# Reading the interface of a minibinder against a PqqD family chaperone

The binder covers a set of strands and connecting loops on a PqqD family peptide modification chaperone from Actinomycetota. This surface mixes nonpolar valine, leucine and tyrosine side chains with several acidic residues. The 87-residue minibinder meets it with its third and fourth helices.

Target sequence: MKTADDRAVEWVDDEAVVLNPETGDLHYLNAQAAIVYALILEHGYEGGLAEARRMFGAEKGFEGQLAELLADMVERGLLVDG

Starting binder: MNPAVKKLLELIENAKVNGEVDREKLREVINELKRFLFSGELSEEEAAYVFYRIHKEHGLSEKEKEEIHKEVAEAIKKRIAAKRAAQ

Computed backbone of the complex, before any changes:
Amino acid sequence: MKTADDRAVEWVDDEAVVLNPETGDLHYLNAQAAIVYALILEHGYEGGLAEARRMFGAEKGFEGQLAELLADMVERGLLVDG
Amino acid sequence: MNPAVKKLLELIENAKVNGEVDREKLREVINELKRFLFSGELSEEEAAYVFYRIHKEHGLSEKEKEEIHKEVAEAIKKRIAAKRAAQ
């Protein structure tokens, strides 16, 4: 898995809006989704997940929430096979 | 800051009644966003930013936020398609 190329990301406070300038697809990321997306952009898929688990892994229900966030990102085309 | 973005942010602020957005005035903001987008005065990225600012306003239900999201996204898609057709 990797982040999809050619995305315009507008970071506002701890949230984000992601635009695909090729298709016009537009996605709002709340704070939890935005930080996971940022970690993957910075560290790659495996490295970003390792950092997210290090930062938040003790929180109750974290792995379930992470799985939902990642599935949403794949469905939205923000994460792709690579 | 782009004058179109400044104007849209002013229109959003002027659309508030007692700290909550008035739906009819917000409709005018969306119409102006589309006008600026199709004139080329507003970029697709700038439209996404203005969308974010609207999305965060008080007084909008989750359904209303979704409707605005779809409307702005469709406008952006149409603008991108129009630019491609002109090439």

All structures and outcomes here are computed, and none has been checked by experiment. Substitutions are always in the binder, and each design is made from, and compared with, the best design so far.

## 1. E45R and K56Q

On helix 3, Glu45 rests against the target's Ala8 and Leu19, while Lys56 forms a salt bridge with its Glu15. What happens when they become arginine and glutamine?

Prediction: The design ranks far worse and has no reliable placement on the target. Glutamine cannot keep the salt bridge and arginine reverses a charge, so either could be responsible.

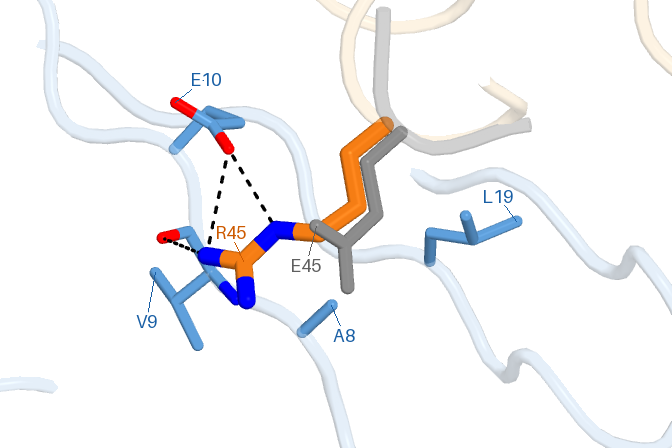
E45R beside target Ala8, Val9, Glu10 and Leu19, with the old side chain gray, the new one orange and the target's residues blue. Here and below, any dashes link polar atoms that lie close in one sampled model; the text counts only contacts that most of the models share.

## 2. A48V

Ala48, on helix 3, only grazes the target's Val17 and Leu26. How does the larger valine fare?

Prediction: The substitution is predicted to be harmful, and the binder's position becomes uncertain. There may be too little room for a branched side chain, and valine also suits helices less well than alanine.

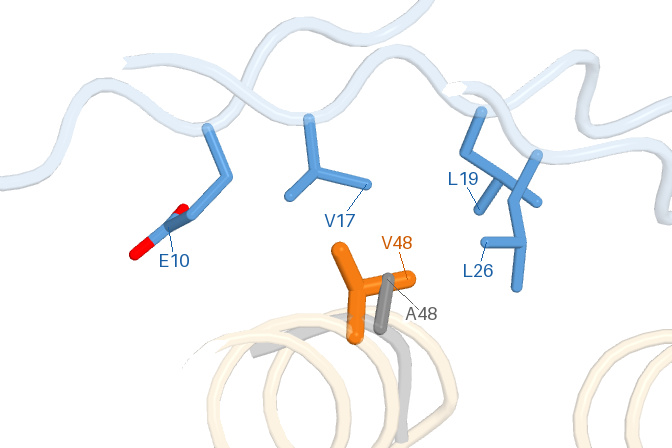
A48V with target Glu10, Val17, Leu19 and Leu26.

## 3. K56L and K77R

Lys56 pairs with the target's Glu15. Lys77, on helix 4, lies against target Thr23 and Gly24 and pairs with Asp25. What do leucine and arginine do in their places?

Prediction: This is a poorer predicted binder, with no dependable docked structure. Leucine gives up a charge while arginine keeps one, which makes position 56 a plausible cause, but neither substitution is tested alone.

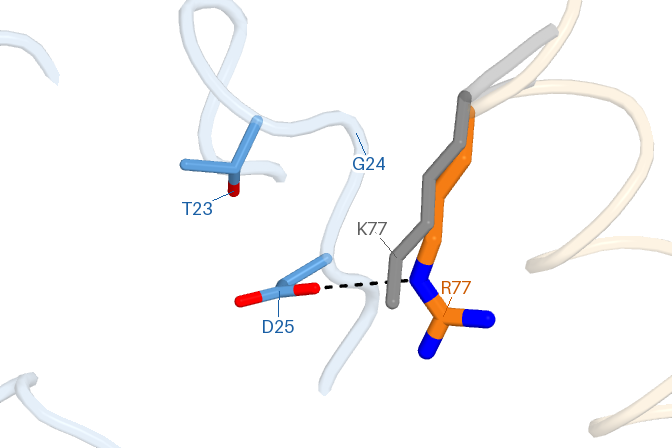
K77R with target Thr23, Gly24 and Asp25.

## 4. E13K

The binder's Glu13 sits on helix 1 and makes no lasting contact with the target. What follows from reversing its charge?

Prediction: The design ranks worse, and how it docks is unclear. The interface contacts do not explain this result.

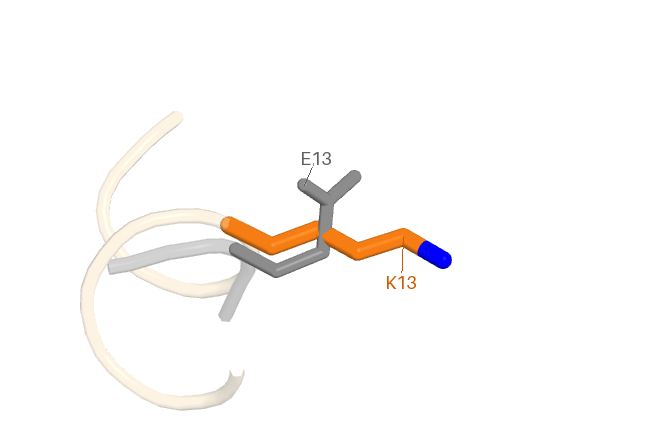
E13K, with no target residue near enough to be drawn.

## 5. H69A

His69, on helix 4, lies against the target's Leu26 and hydrogen bonds to its backbone. What is the effect of trimming it to alanine?

Prediction: Predicted affinity decreases sharply, and no clear binding arrangement emerges. Alanine has neither the ring's surface nor its hydrogen-bonding groups, so the substitution probably removes an anchor on this target strand.

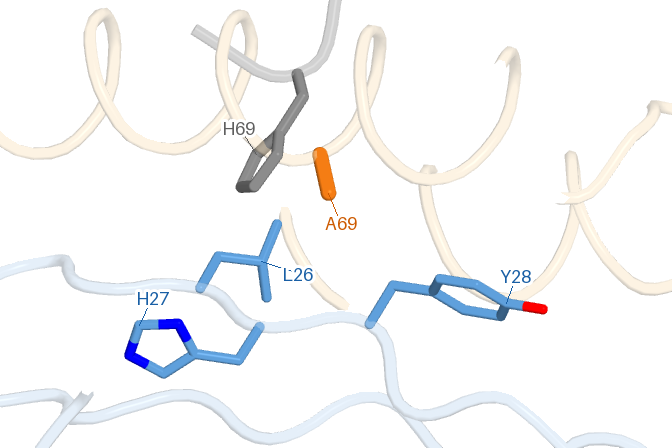
H69A with target Leu26, His27 and Tyr28.

## 6. E45K and F51R

Glu45 touches the target's Ala8 and Leu19, and Phe51, also on helix 3, rests on its Leu26. How does the design fare with positive charges at both positions?

Prediction: It ranks far worse, without a trustworthy model of the complex. Arginine is likely a poor substitute for a nonpolar ring against leucine, though Lys45 may share the cost.

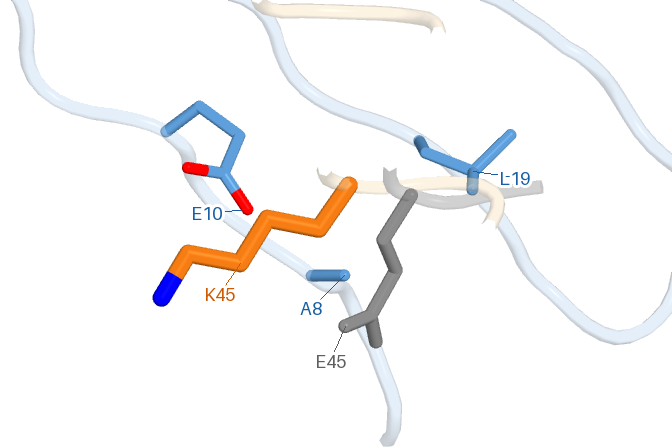
E45K, laid onto the earlier design's pose, with target Ala8, Glu10 and Leu19.

## 7. R84S

Arg84, on helix 4, lies along the target's loop residue Glu22, forming both a salt bridge and a hydrogen bond to its backbone. What does serine do here?

Prediction: The substitution is predicted to weaken binding and leaves the docking in doubt. Being short and uncharged, serine probably cannot reach or hold the acidic loop.

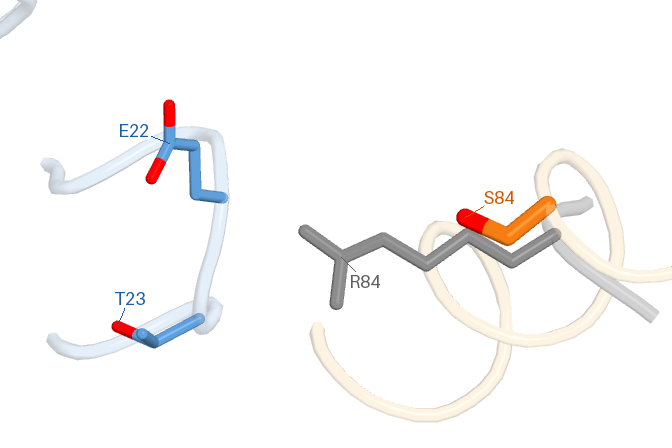
R84S with target Glu22 and Thr23.

## 8. Y52L and I80F

Tyr52, on helix 3, covers the target's Val12, Glu15, Val17 and Tyr28 and hydrogen bonds to Glu15. Ile80, on helix 4, touches target Pro21. What comes of leucine at 52 and phenylalanine at 80?

Prediction: This is a far better predicted binder and becomes the best design so far. Leu52 gives up the hydrogen bond but keeps all four neighbors and adds target Trp11 and Ala16. Phe80 touches target Leu19 and Gly24 as well as Pro21.

Elsewhere, the binder's Phe51 reaches target Val17, and its Arg53 and Lys56 reach Val12. Its Ile76 loses contact with Leu19, and Arg84 loses the salt bridge to Glu22. The smaller leucine may let helix 3 settle closer to the strands, but this design alone cannot separate the two substitutions.

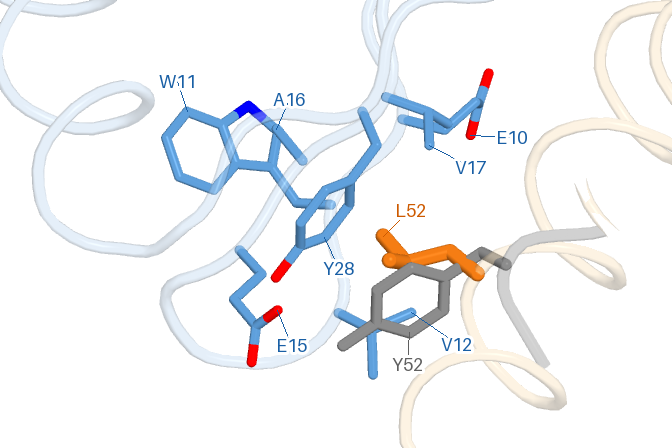
Y52L with target Glu10, Trp11, Val12, Glu15, Ala16, Val17 and Tyr28.

## 9. H55R

His55, on helix 3, sits against the target's Tyr28. What changes with arginine?

Prediction: Predicted affinity increases, and Arg55 is carried forward. It keeps the contact with Tyr28 and adds a hydrogen bond to it. The longer, more flexible side chain probably allows it to do both at once.

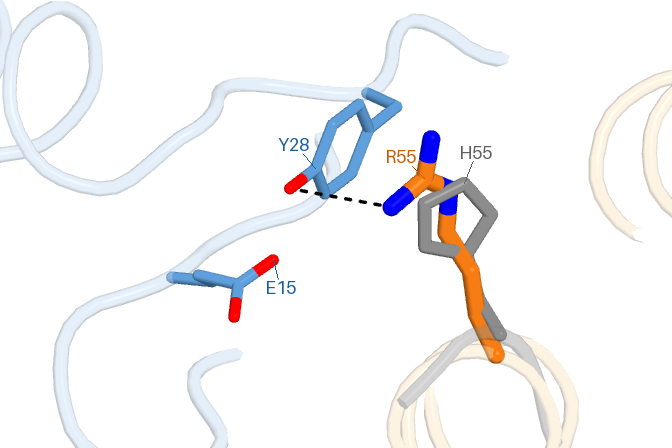
H55R with target Glu15 and Tyr28.

## 10. K56F and H69Y

Lys56 now touches the target's Val12, Asp13 and Glu15, with salt bridges to both acids. His69 still holds the side chain and backbone of target Leu26. What happens with phenylalanine and tyrosine?

Prediction: The pair is predicted to be very harmful, and the binder has no convincing placement. Phenylalanine cannot form the salt bridges, and tyrosine may be too long to reproduce histidine's hydrogen bond. Either or both could matter.

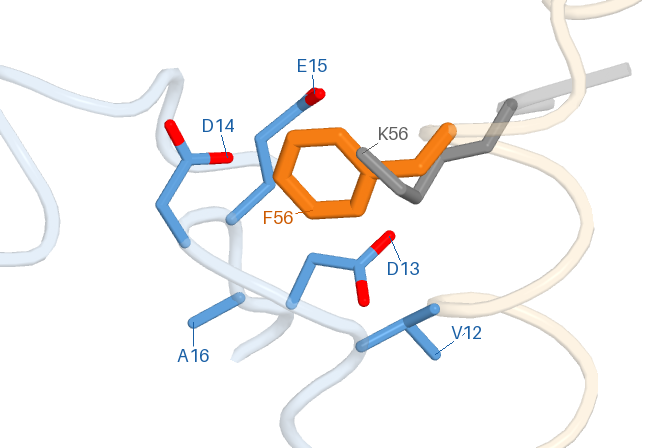
K56F, laid onto the earlier design's pose, with target Val12, Asp13, Asp14, Glu15 and Ala16.

## 11. L52H

Leu52 nestles among the target's Trp11, Val12, Glu15, Ala16, Val17 and Tyr28. How does histidine fare in that spot?

Prediction: The design ranks far worse, and its docking cannot be trusted. A flat, polar ring probably fits this largely nonpolar patch less well than a branched hydrocarbon.

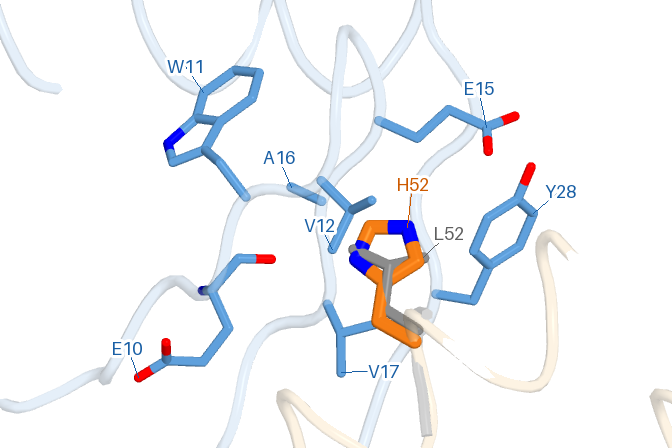
L52H with target Glu10, Trp11, Val12, Glu15, Ala16, Val17 and Tyr28.

## 12. F80I

In the best design so far, Phe80 touches only the target's Pro21. What is the effect of returning to isoleucine?

Prediction: The substitution is predicted to strengthen binding greatly, and it is kept. Ile80 also touches only Pro21, so the contacts do not explain the gain, though the smaller side chain may sit more easily against the loop. The result suggests that Y52L drove the improvement in design 8.

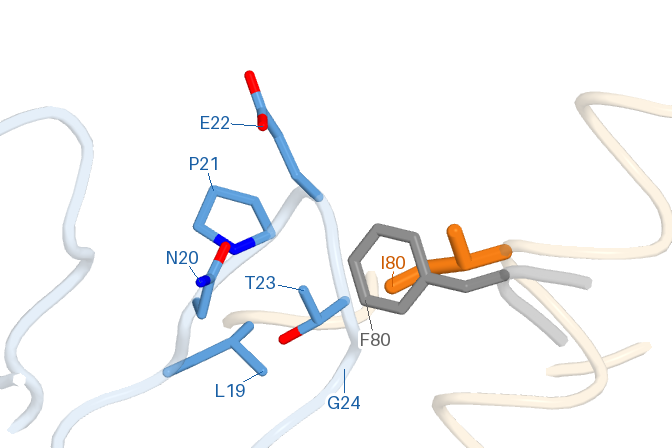
F80I with target Leu19, Asn20, Pro21, Glu22, Thr23 and Gly24.

## 13. A73N

Ala73, on helix 4, rests on the target's Leu26. What does the polar asparagine do here?

Prediction: The design ranks about the same, and Ala73 stays. Asn73 keeps the contact and adds hydrogen bonds to the backbone of target Gly24 and Leu26. These may only repay the cost of stripping water from the polar groups.

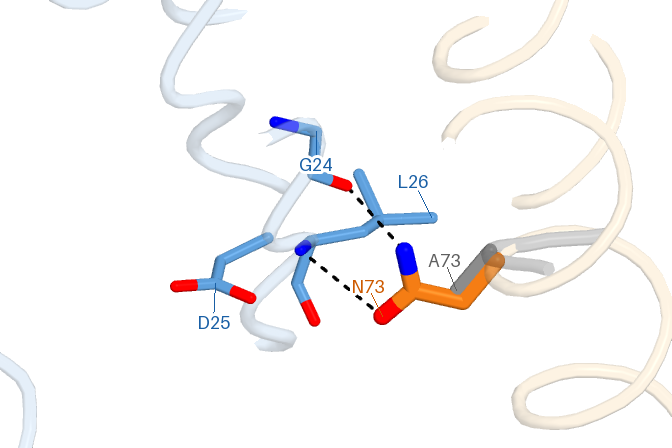
A73N with target Gly24, Asp25 and Leu26.

## 14. R84K

Arg84 lies along the target's Glu22 and hydrogen bonds to its backbone. How does lysine compare?

Prediction: The substitution is predicted to be harmless but brings no clear gain, so arginine remains. Lys84 keeps the backbone hydrogen bond and trades the packing for a salt bridge with Glu22. Taken with the serine result, this suggests that either long, positive side chain can serve.

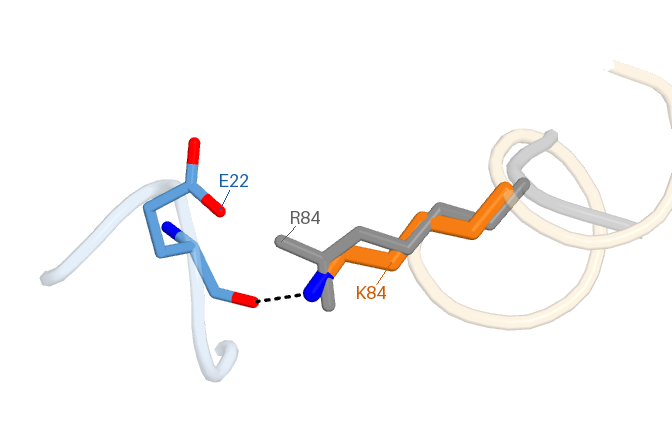
R84K with target Glu22.

## 15. F51S

Phe51 spans the target's Val17 and Leu26. What follows when it shrinks to serine?

Prediction: Predicted affinity decreases steeply. Ser51 just brushes Leu26, the binder's Arg55 loses its hydrogen bond to target Tyr28, and Lys56 no longer packs against Glu15. The ring probably both covers nonpolar surface and steadies helix 3 for its neighbors.

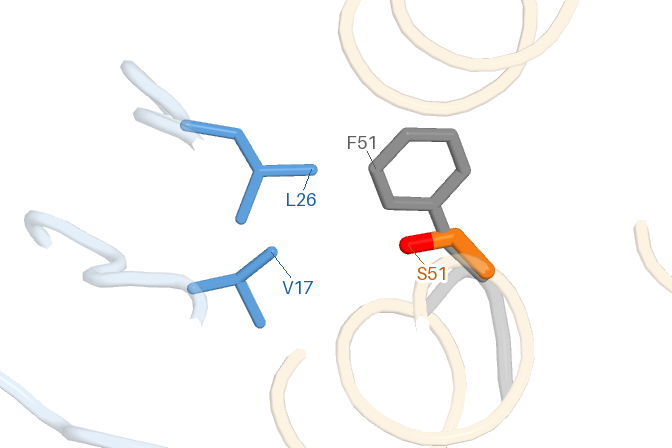
F51S with target Val17 and Leu26.

## 16. E45K and L52F

Glu45 touches the target's Leu19, and Leu52 fills the patch around its Val12, Val17 and Tyr28. What do lysine and phenylalanine do together?

Prediction: The result is a far poorer predicted binder. Lys45 shifts to target Ala8 and Glu10, forming a salt bridge with the latter, and Phe52 touches the same residues as leucine. However, Arg55 loses its hydrogen bond to target Tyr28, and Lys56 loses packing against Asp13 and Glu15. The bulkier ring may push helix 3 outward, although Lys45 could also be responsible.

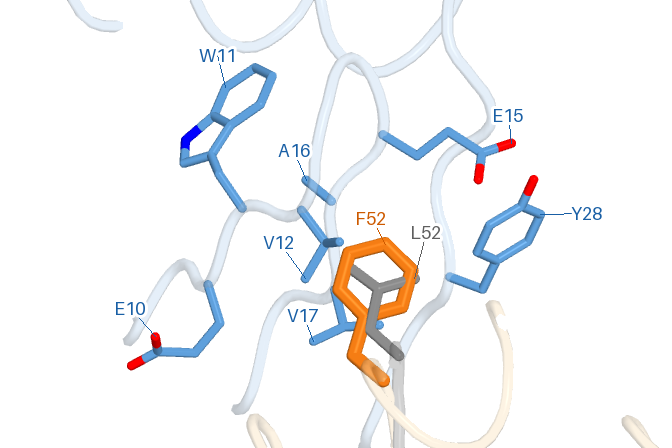
L52F with target Glu10, Trp11, Val12, Glu15, Ala16, Val17 and Tyr28.

## What does this target want from a binder?

Design 12 is the best overall. It differs from the start only by Y52L and H55R, ranks far better, and has a confidently modelled interface.

Final binder: MNPAVKKLLELIENAKVNGEVDREKLREVINELKRFLFSGELSEEEAAYVFLRIRKEHGLSEKEKEEIHKEVAEAIKKRIAAKRAAQ

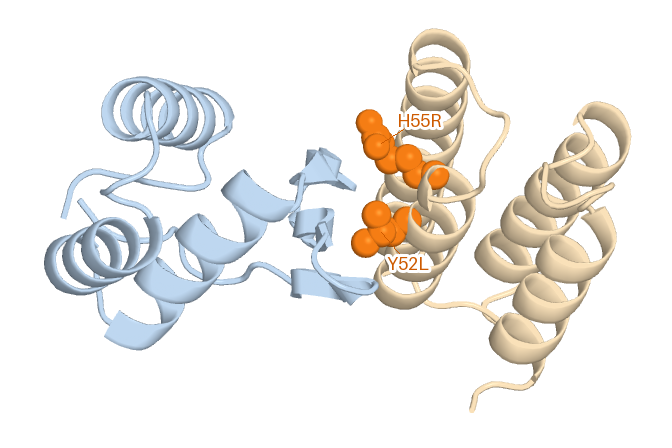
The final complex, with the target pale blue, the binder pale orange and the side chains that differ from the start as orange spheres.

On helix 3, the predictions favor a nonpolar center: phenylalanine at 51 over the target's Val17 and Leu26, leucine at 52 among its Val12, Val17 and Tyr28, and a small alanine at 48. Beside these, they favor arginine at 55 for its hydrogen bond to target Tyr28. Lys56, paired with target Asp13 and Glu15, and Glu45 are worth keeping, though neither is ever changed alone.

On helix 4, they favor histidine at 69 against the backbone of target Leu26, isoleucine over phenylalanine at 80 beside Pro21, and arginine or lysine at 84 for Glu22. Lys77 supplies a salt bridge to target Asp25, and position 73 accepts alanine or asparagine.

The predictions argue against shrinking positions 51, 69 or 84, putting valine at 48 or a ring at 52, and reversing the charge of the binder's Glu13. Designs that make position 45 positive or position 56 neutral also rank worse, always alongside another substitution. Added hydrogen bonds and salt bridges do not guarantee a better predicted binder, and a close nonpolar fit against the strands appears to count for more.